# Recognition of a helical surface on ArsD

A phenylalanine, set among leucine, isoleucine and lysine side chains, marks a largely helical site on the target, the bacterial arsenite metallochaperone ArsD.

Target sequence: MNKIVFEIFDPALCCSTGVCGPNSDEKLIKMRDLIDKLKSDFGERVEIKRQSISQEPKKFLENFSVQILIKNEGKAALPVCILDGKVITYGRYPEVKEIYDYISKKMKLQ

Starting minibinder, 78 residues: SKYEEYERLTKEALEKIKKIVIEEHRKKGLSDEEVAKLFNKLAAEYIAEIFKDEPEAFIEFTDLIFETFEKVMKEVNQ

Modelled complex:
């Protein structure tokens, strides 16, 4: 496997990152910075697919794992973060370590 | 109310989706995975439009969507 797919299913956001001004949520700033770091460190070896319920509700309806989490948890299920098809976190964004440990192991096995 | 209108429209869409999926299964003998993929694709086509002005509102109808999917799965596996 040459490319790792990281999918982010966000709650309603004011823009694509949710970082929309000086009073932006720290969690969203941290997530934007994490995504930027992933792109810088891995380039095309990591594909990032980010969608919010407000901008791309069809993507949520097409994903069975996301729908199950929303059924069980309601709005609290969001955000849902999926790495190579496996839900790694829901109701929060993942920490750097949670993603980088996976990627490091995957890249060594190539 | 707006909620009642959403509920009515969602139920109508789900009945259409259910009929389509069951009919396709009868014609082709779909696997469980194929049934699930077809159901979710149709849900995205029919249900997302209902909530275009208030996208988060579909969250309140996920129980209904999942219940309908479970009915479809039971019917196709009988």
């Amino acid at each position: 496997m040459n490319k790792i797919v990281f999918e982010i299913f966000d709650p309603a956001l004011c823009c694509s990152t949710g970082v929309c001004g000086p009073n932006s949520d720290e969690k969203l700033i941290k997530m934007r910075d994490l995504i930027d770091k992933l792109k810088s460190d891995f380039g095309e070896r990591v594909e990032i697919k980010r969608q919010s319920i407000s901008q791309e509700p069809k993507k949520f309806l097409e994903n069975f794992s996301v729908q199950i989490l929303i059924k069980n948890e309601g709005k609290a299920a969001l955000p849902v973060c999926i790495l190579d098809g496996k839900v790694i976190t829901y109701g929060r964004y993942p920490e750097v370590k949670e993603i980088y440990d996976y990627i490091s192991k995957k890249m060594k096995l190539q | 109310s707006k909620y009642e209108e959403y509920e009515r429209l969602t139920k109508e869409a789900l009945e259409k989706i259910k009929k389509i999926v069951i009919e396709e299964h009868r014609k082709k003998g779909l696997s469980d995975e194929e049934v699930a993929k077809l159901f979710n694709k149709l849900a995205a086509e029919y249900i997302a439009e209902i909530f275009k002005d208030e996208p988060e509102a579909f969250i309140e109808f996920t129980d209904l969507i999942f219940e309908t999917f479970e009915k479809v799965m039971k019917e196709v596996n009988q």

All structures and shifts in binding described here come from computation, not experiment. Each mutant is built on and compared with the template, the best design so far. Target residues are labelled ArsD; all others belong to the binder.

## The contact faces of helices 2 and 3

The first mutant combines p.Glu56Met and p.Phe66Asp. Glu56 touches ArsD Ile53 and hydrogen-bonds to the ArsD Ala12 backbone, while Phe66 rests on ArsD Phe64 and Lys71. The predicted effect is strongly negative, and no reliable complex emerges. Losing the hydrogen bond or replacing aromatic packing with a charge could be responsible.

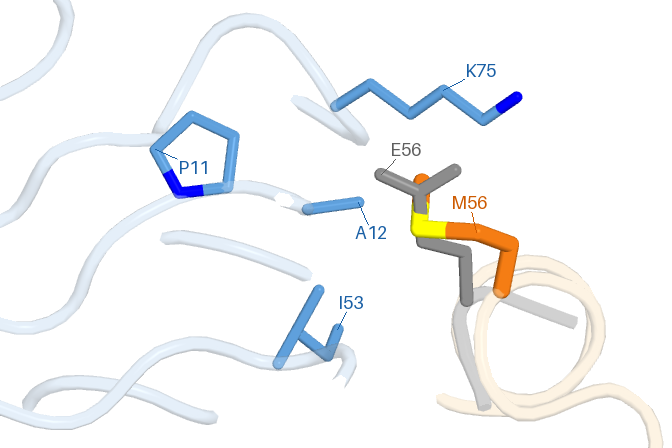
Mutation p.Glu56Met is overlaid on the template pose near ArsD Ala12 and Ile53, with the old side chain gray, the new orange and target residues blue. The close-ups each come from a single predicted structure, whose polar contacts are dashed; the text goes by what most predictions agree on, which may be fewer bonds.

Mutations p.Ala44Phe and p.Thr62Ile alter an alanine lying against ArsD Lys58 and Glu62 and a threonine against ArsD Ile70 and Lys71. They are expected to hurt greatly. The binder's placement becomes uncertain, perhaps because the larger side chains lack room.

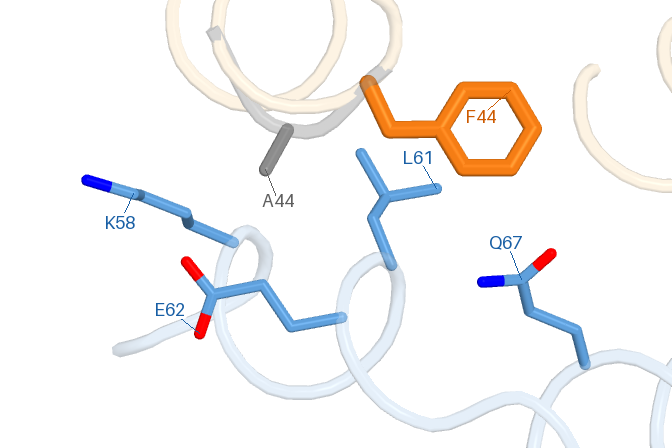
Mutation p.Ala44Phe beside ArsD Lys58, Leu61 and Glu62.

With p.Ile65Leu and p.Phe66Glu, a residue grazing ArsD Leu61 and Gln67 changes along with the ring on ArsD Phe64 and Lys71. The predicted effect is negative. No dependable pose is found, and an acid at position 66 is again a suspect.

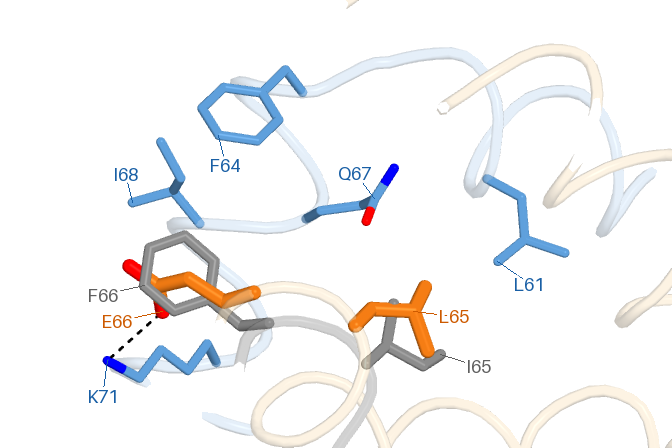
Mutations p.Ile65Leu and p.Phe66Glu near ArsD Phe64, Gln67 and Lys71.

On helix 2, p.Ala36Arg changes a residue without steady contacts, and p.Ala48Met one touching ArsD Lys58. The pair is expected to help and enters the template. Arg36 reaches ArsD Phe64, while Met48 covers ArsD Pro57, Lys58 and Leu61. Arginine's flat, charged group suits aromatic rings, although either mutation could supply the gain.

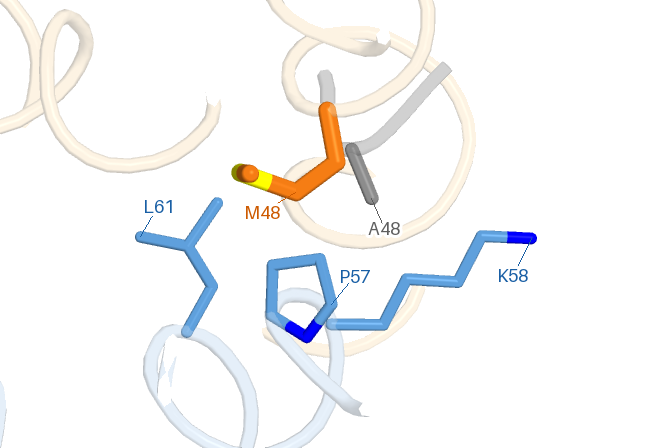
Mutation p.Ala48Met beside ArsD Pro57, Lys58 and Leu61.

## Polar contacts and the surface around ArsD Ile53

Another mutant carries p.Asn40Leu and p.Ile59Glu. Asn40 touches ArsD Glu62 and hydrogen-bonds to ArsD Gln67; Ile59 nestles among ArsD Ile53, Ile70, Gly74 and Lys75. The predicted effect is sharply negative, with no settled arrangement of the chains. Burying a carboxylate between isoleucines is probably costly.

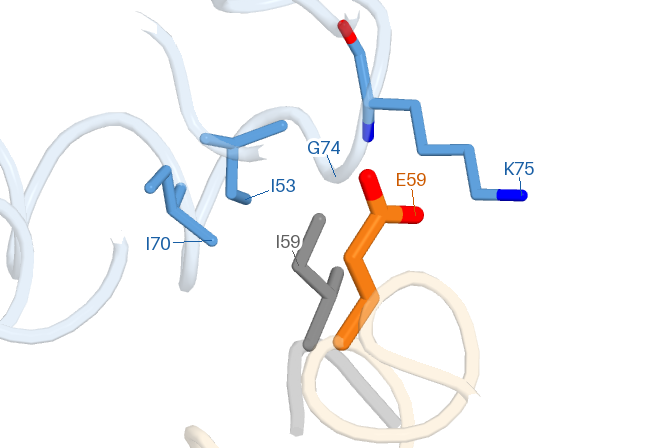
Mutation p.Ile59Glu, overlaid on the template pose, among ArsD Ile53, Ile70 and Lys75.

Mutations p.Glu45Leu and p.Glu56Ile replace two acids. Glu45 forms a salt bridge with ArsD Lys58, close to the like charge of ArsD Glu62; Glu56 now pairs with ArsD Lys75 and touches ArsD Ile53. This is expected to hurt badly. No clear binding mode remains, possibly because neither replacement can pair with lysine.

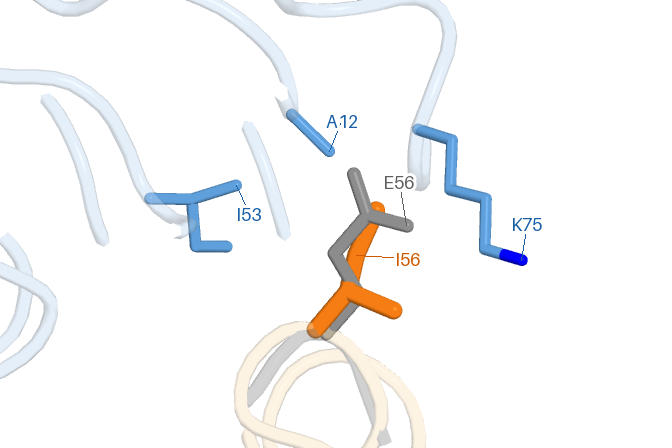
Mutation p.Glu56Ile near ArsD Ala12, Ile53 and Lys75.

Next, p.Asn40Phe replaces the hydrogen-bond partner of ArsD Gln67, and p.Phe58Gln a ring against ArsD Ile53, Phe60 and Leu61. The predicted effect is positive, and both are carried forward. Phe40 lies on ArsD Phe64 and Gln67. Gln58 still meets ArsD Ile53 and Leu61 and hydrogen-bonds to the ArsD Pro57 backbone. Together these apparently outweigh losses elsewhere, including the salt bridges from Glu56 and Asp63 to ArsD Lys75 and Lys71.

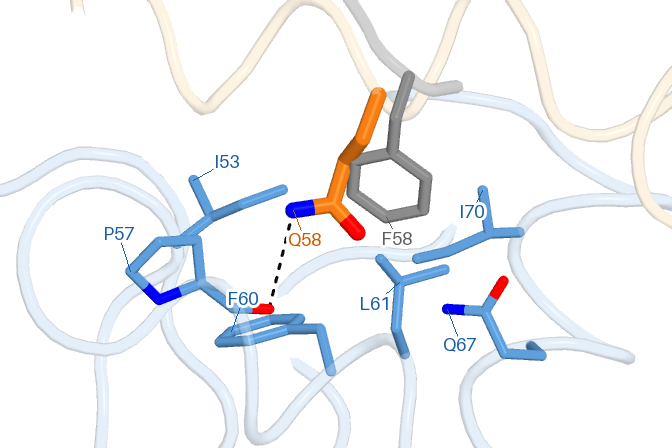
Mutation p.Phe58Gln among ArsD Ile53, Pro57, Phe60 and Leu61.

## Along ArsD Pro57 to Phe64

Mutations p.Met48Trp and p.Gln58Val change two residues that both contact ArsD Pro57 and Leu61. They are expected to hurt. Trp48 retains only ArsD Lys58, and Val58 only ArsD Leu61. Valine's side chain cannot hydrogen-bond, which may explain part of the loss.

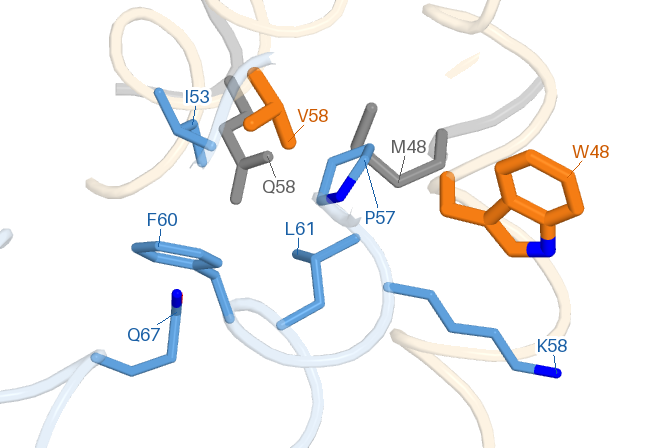
Mutations p.Met48Trp and p.Gln58Val around ArsD Pro57, Lys58 and Leu61.

The pair p.Phe40Tyr and p.Ala44Met adds a hydroxyl to the ring on ArsD Phe64 and Gln67 and lengthens the side chain facing ArsD Lys58 and Glu62. A large negative effect is predicted. The binder cannot be placed reliably, plausibly through crowding at position 44.

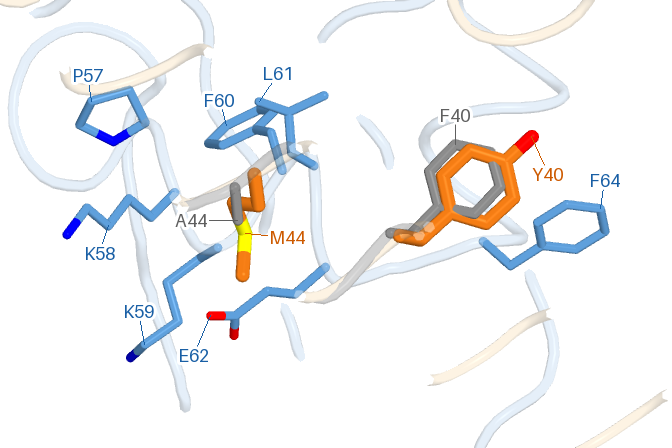
Mutations p.Phe40Tyr and p.Ala44Met, overlaid on the template pose, near ArsD Lys58, Glu62 and Phe64.

Arg36 leans on ArsD Phe64, whereas Asp63 now only brushes ArsD Lys71. Changing them by p.Arg36Ile and p.Asp63Trp is expected to hurt severely. The complex is poorly defined; isoleucine may fall short of the ring, or tryptophan may fit badly.

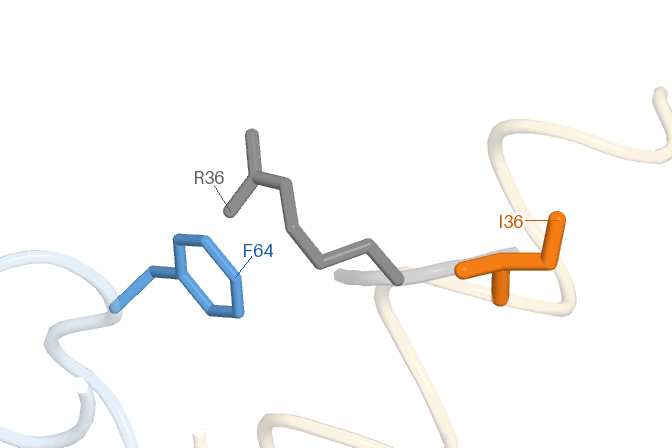
Mutation p.Arg36Ile, overlaid on the template pose, beside ArsD Phe64.

Alone, p.Ala44Gly removes the methyl group against ArsD Lys58 and Glu62. Its predicted effect is strongly negative. Gly44 merely skims ArsD Lys58 and Leu61, and Phe69 loses its packing against ArsD Phe64. Alanine probably fills a small space while steadying a helix that glycine would loosen.

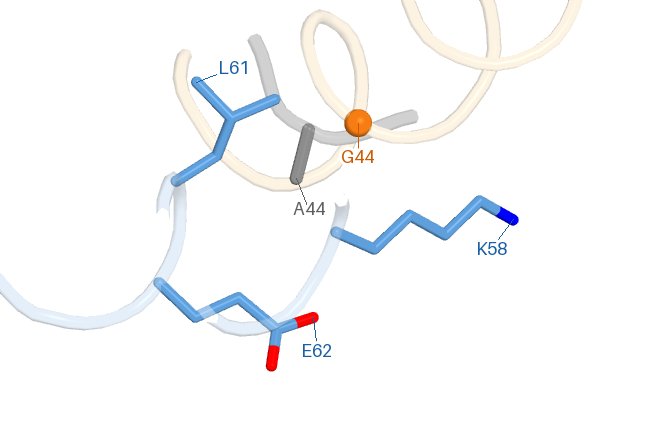
Mutation p.Ala44Gly beside ArsD Lys58, Leu61 and Glu62.

## The nonpolar center

Mutations p.Phe40Trp and p.Ile59Glu enlarge the ring on ArsD Phe64 and Gln67 and charge the position between ArsD Ile53 and Ile70. They are expected to hurt greatly, and no trustworthy pose results. Both Glu59 mutants behave this way, suggesting a need for nonpolar character, though neither isolates it.

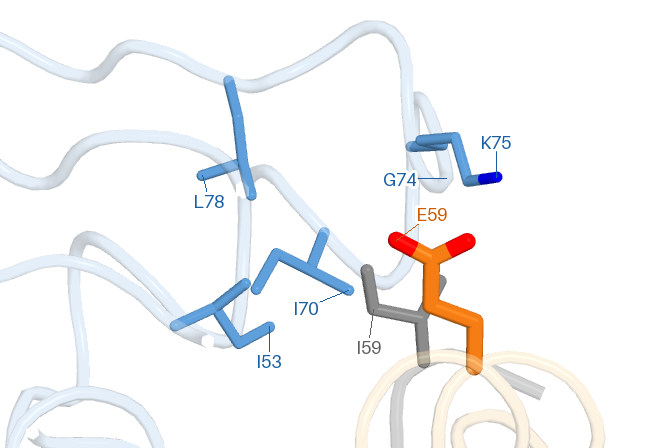
Mutation p.Ile59Glu, overlaid on the template pose, near ArsD Ile53, Ile70 and Leu78.

On helix 1, p.Tyr3Glu changes a residue with no lasting target contact; its companion, p.Gln58Trp, replaces the amide bonded to ArsD Pro57. The predicted effect is large and negative. Glu3 stays out of contact, while Trp58 spreads over ArsD Ile53, Phe60, Leu61, Gln67 and Ile70, and Thr62 loses ArsD Ile70. Broader packing may not repay the missing hydrogen bond, although Glu3 could also disturb the fold.

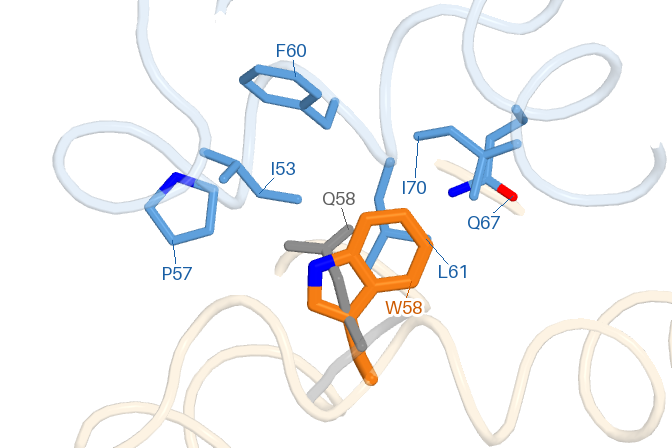
Mutation p.Gln58Trp among ArsD Ile53, Pro57, Phe60 and Ile70.

The single mutation p.Gln58Met puts a similarly sized, nonpolar chain where glutamine meets ArsD Ile53, Pro57 and Leu61. It is expected to hurt severely. Met58 keeps only ArsD Leu61, which suggests that the amide's bond to the backbone matters more than size.

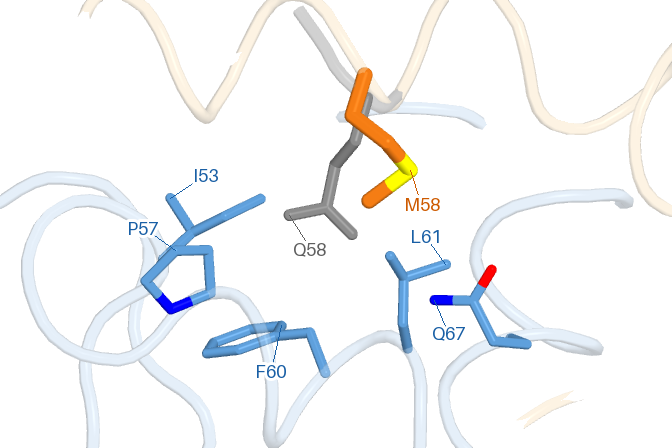
Mutation p.Gln58Met near ArsD Ile53, Pro57 and Leu61.

## The flanks at ArsD Lys58 and Phe64

Mutation p.Met48Ala trims the side chain covering ArsD Pro57, Lys58 and Leu61. A positive effect is predicted, and this mutant becomes the template. Ala48 touches only ArsD Lys58, but Ala44 and Ile47 gain ArsD Leu61, and Phe40 gains ArsD Glu62. A small residue seemingly lets helix 2 settle closer, so the earlier paired gain may have come from Arg36.

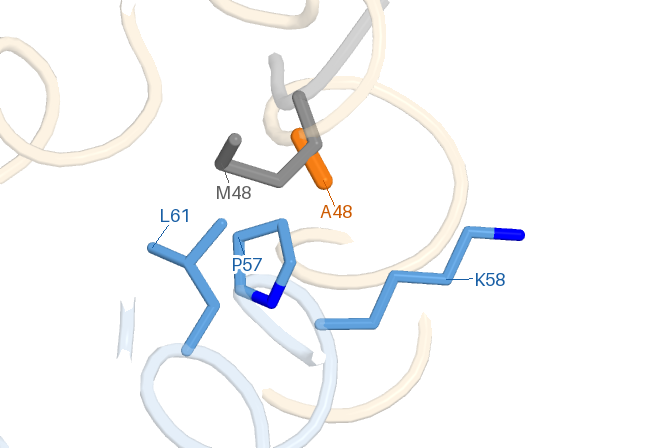
Mutation p.Met48Ala beside ArsD Pro57, Lys58 and Leu61.

Mutations p.Asp63Tyr and p.Phe66Gln replace an acid grazing ArsD Lys71 and a ring now contacting ArsD Phe64, Gln67, Ile68 and Lys71. The combination is expected to hurt. Tyr63 remains marginal and Gln66 holds only ArsD Lys71, so lost aromatic packing is the likelier cause.

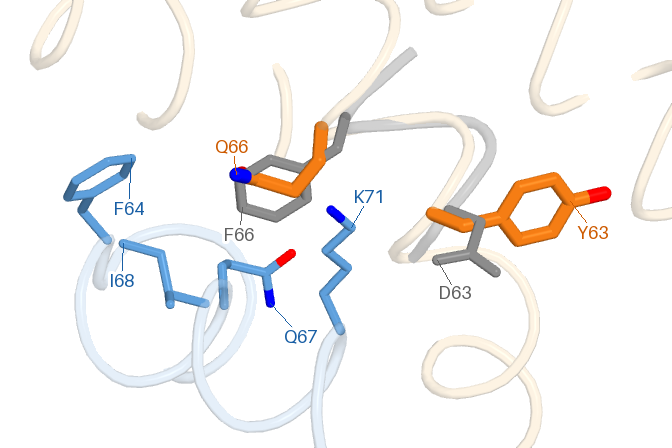
Mutations p.Asp63Tyr and p.Phe66Gln near ArsD Phe64, Ile68 and Lys71.

Ala44 sits against ArsD Lys58, Leu61 and Glu62, and Phe69 lightly touches ArsD Phe64. For p.Ala44Leu with p.Phe69Arg, the predicted effect is strongly negative. As with every enlargement at position 44, no convincing complex forms. Crowding is plausible, though a second mutation is always present.

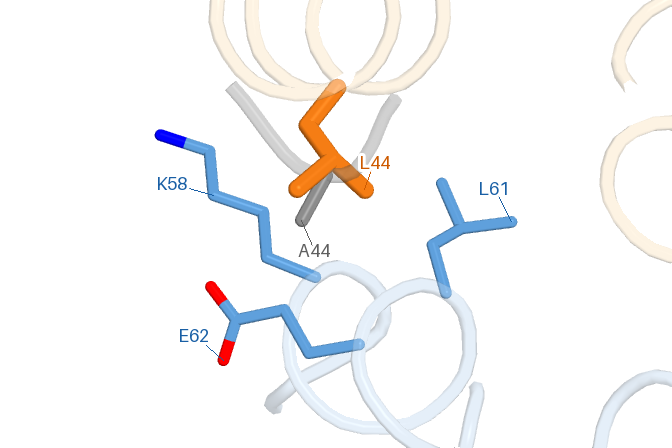
Mutation p.Ala44Leu beside ArsD Lys58, Leu61 and Glu62.

## The whole interface

The best design differs from the start by p.Ala36Arg, p.Asn40Phe and p.Phe58Gln. It is predicted to bind far better, through a well-defined interface.

Its sequence: SKYEEYERLTKEALEKIKKIVIEEHRKKGLSDEEVRKLFFKLAAEYIAEIFKDEPEAQIEFTDLIFETFEKVMKEVNQ

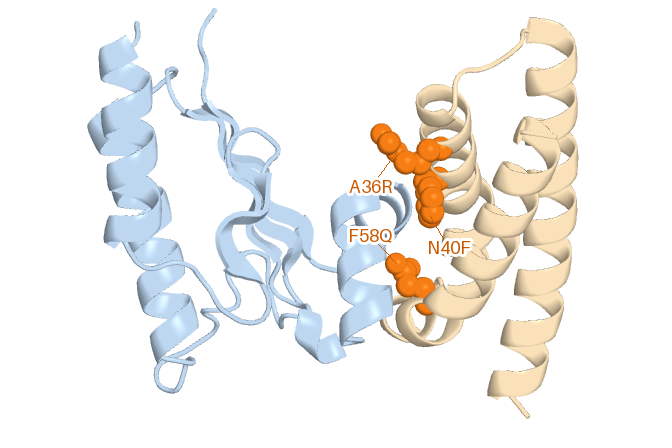
The final complex, with ArsD pale blue, the binder pale orange and side chains differing from the start as orange spheres.

The predictions favor surrounding ArsD Phe64 with flat side chains: Arg36, Phe40 and Phe66. They favor a nonpolar Ile59 between ArsD Ile53 and Ile70, and glutamine at position 58 to hydrogen-bond with the ArsD Pro57 backbone. Where helix 2 passes ArsD Lys58, alanine is preferred at positions 44 and 48. Single mutations support the choices at 44, 48 and 58; the others rest on paired changes.

The same predictions argue against acids at 59 or 66, nonpolar replacements for Gln58, glycine or bulk at 44, and exchanging Glu45 and Glu56 for hydrophobic residues. A close fit between helices appears to count for more than the reach of any one large side chain.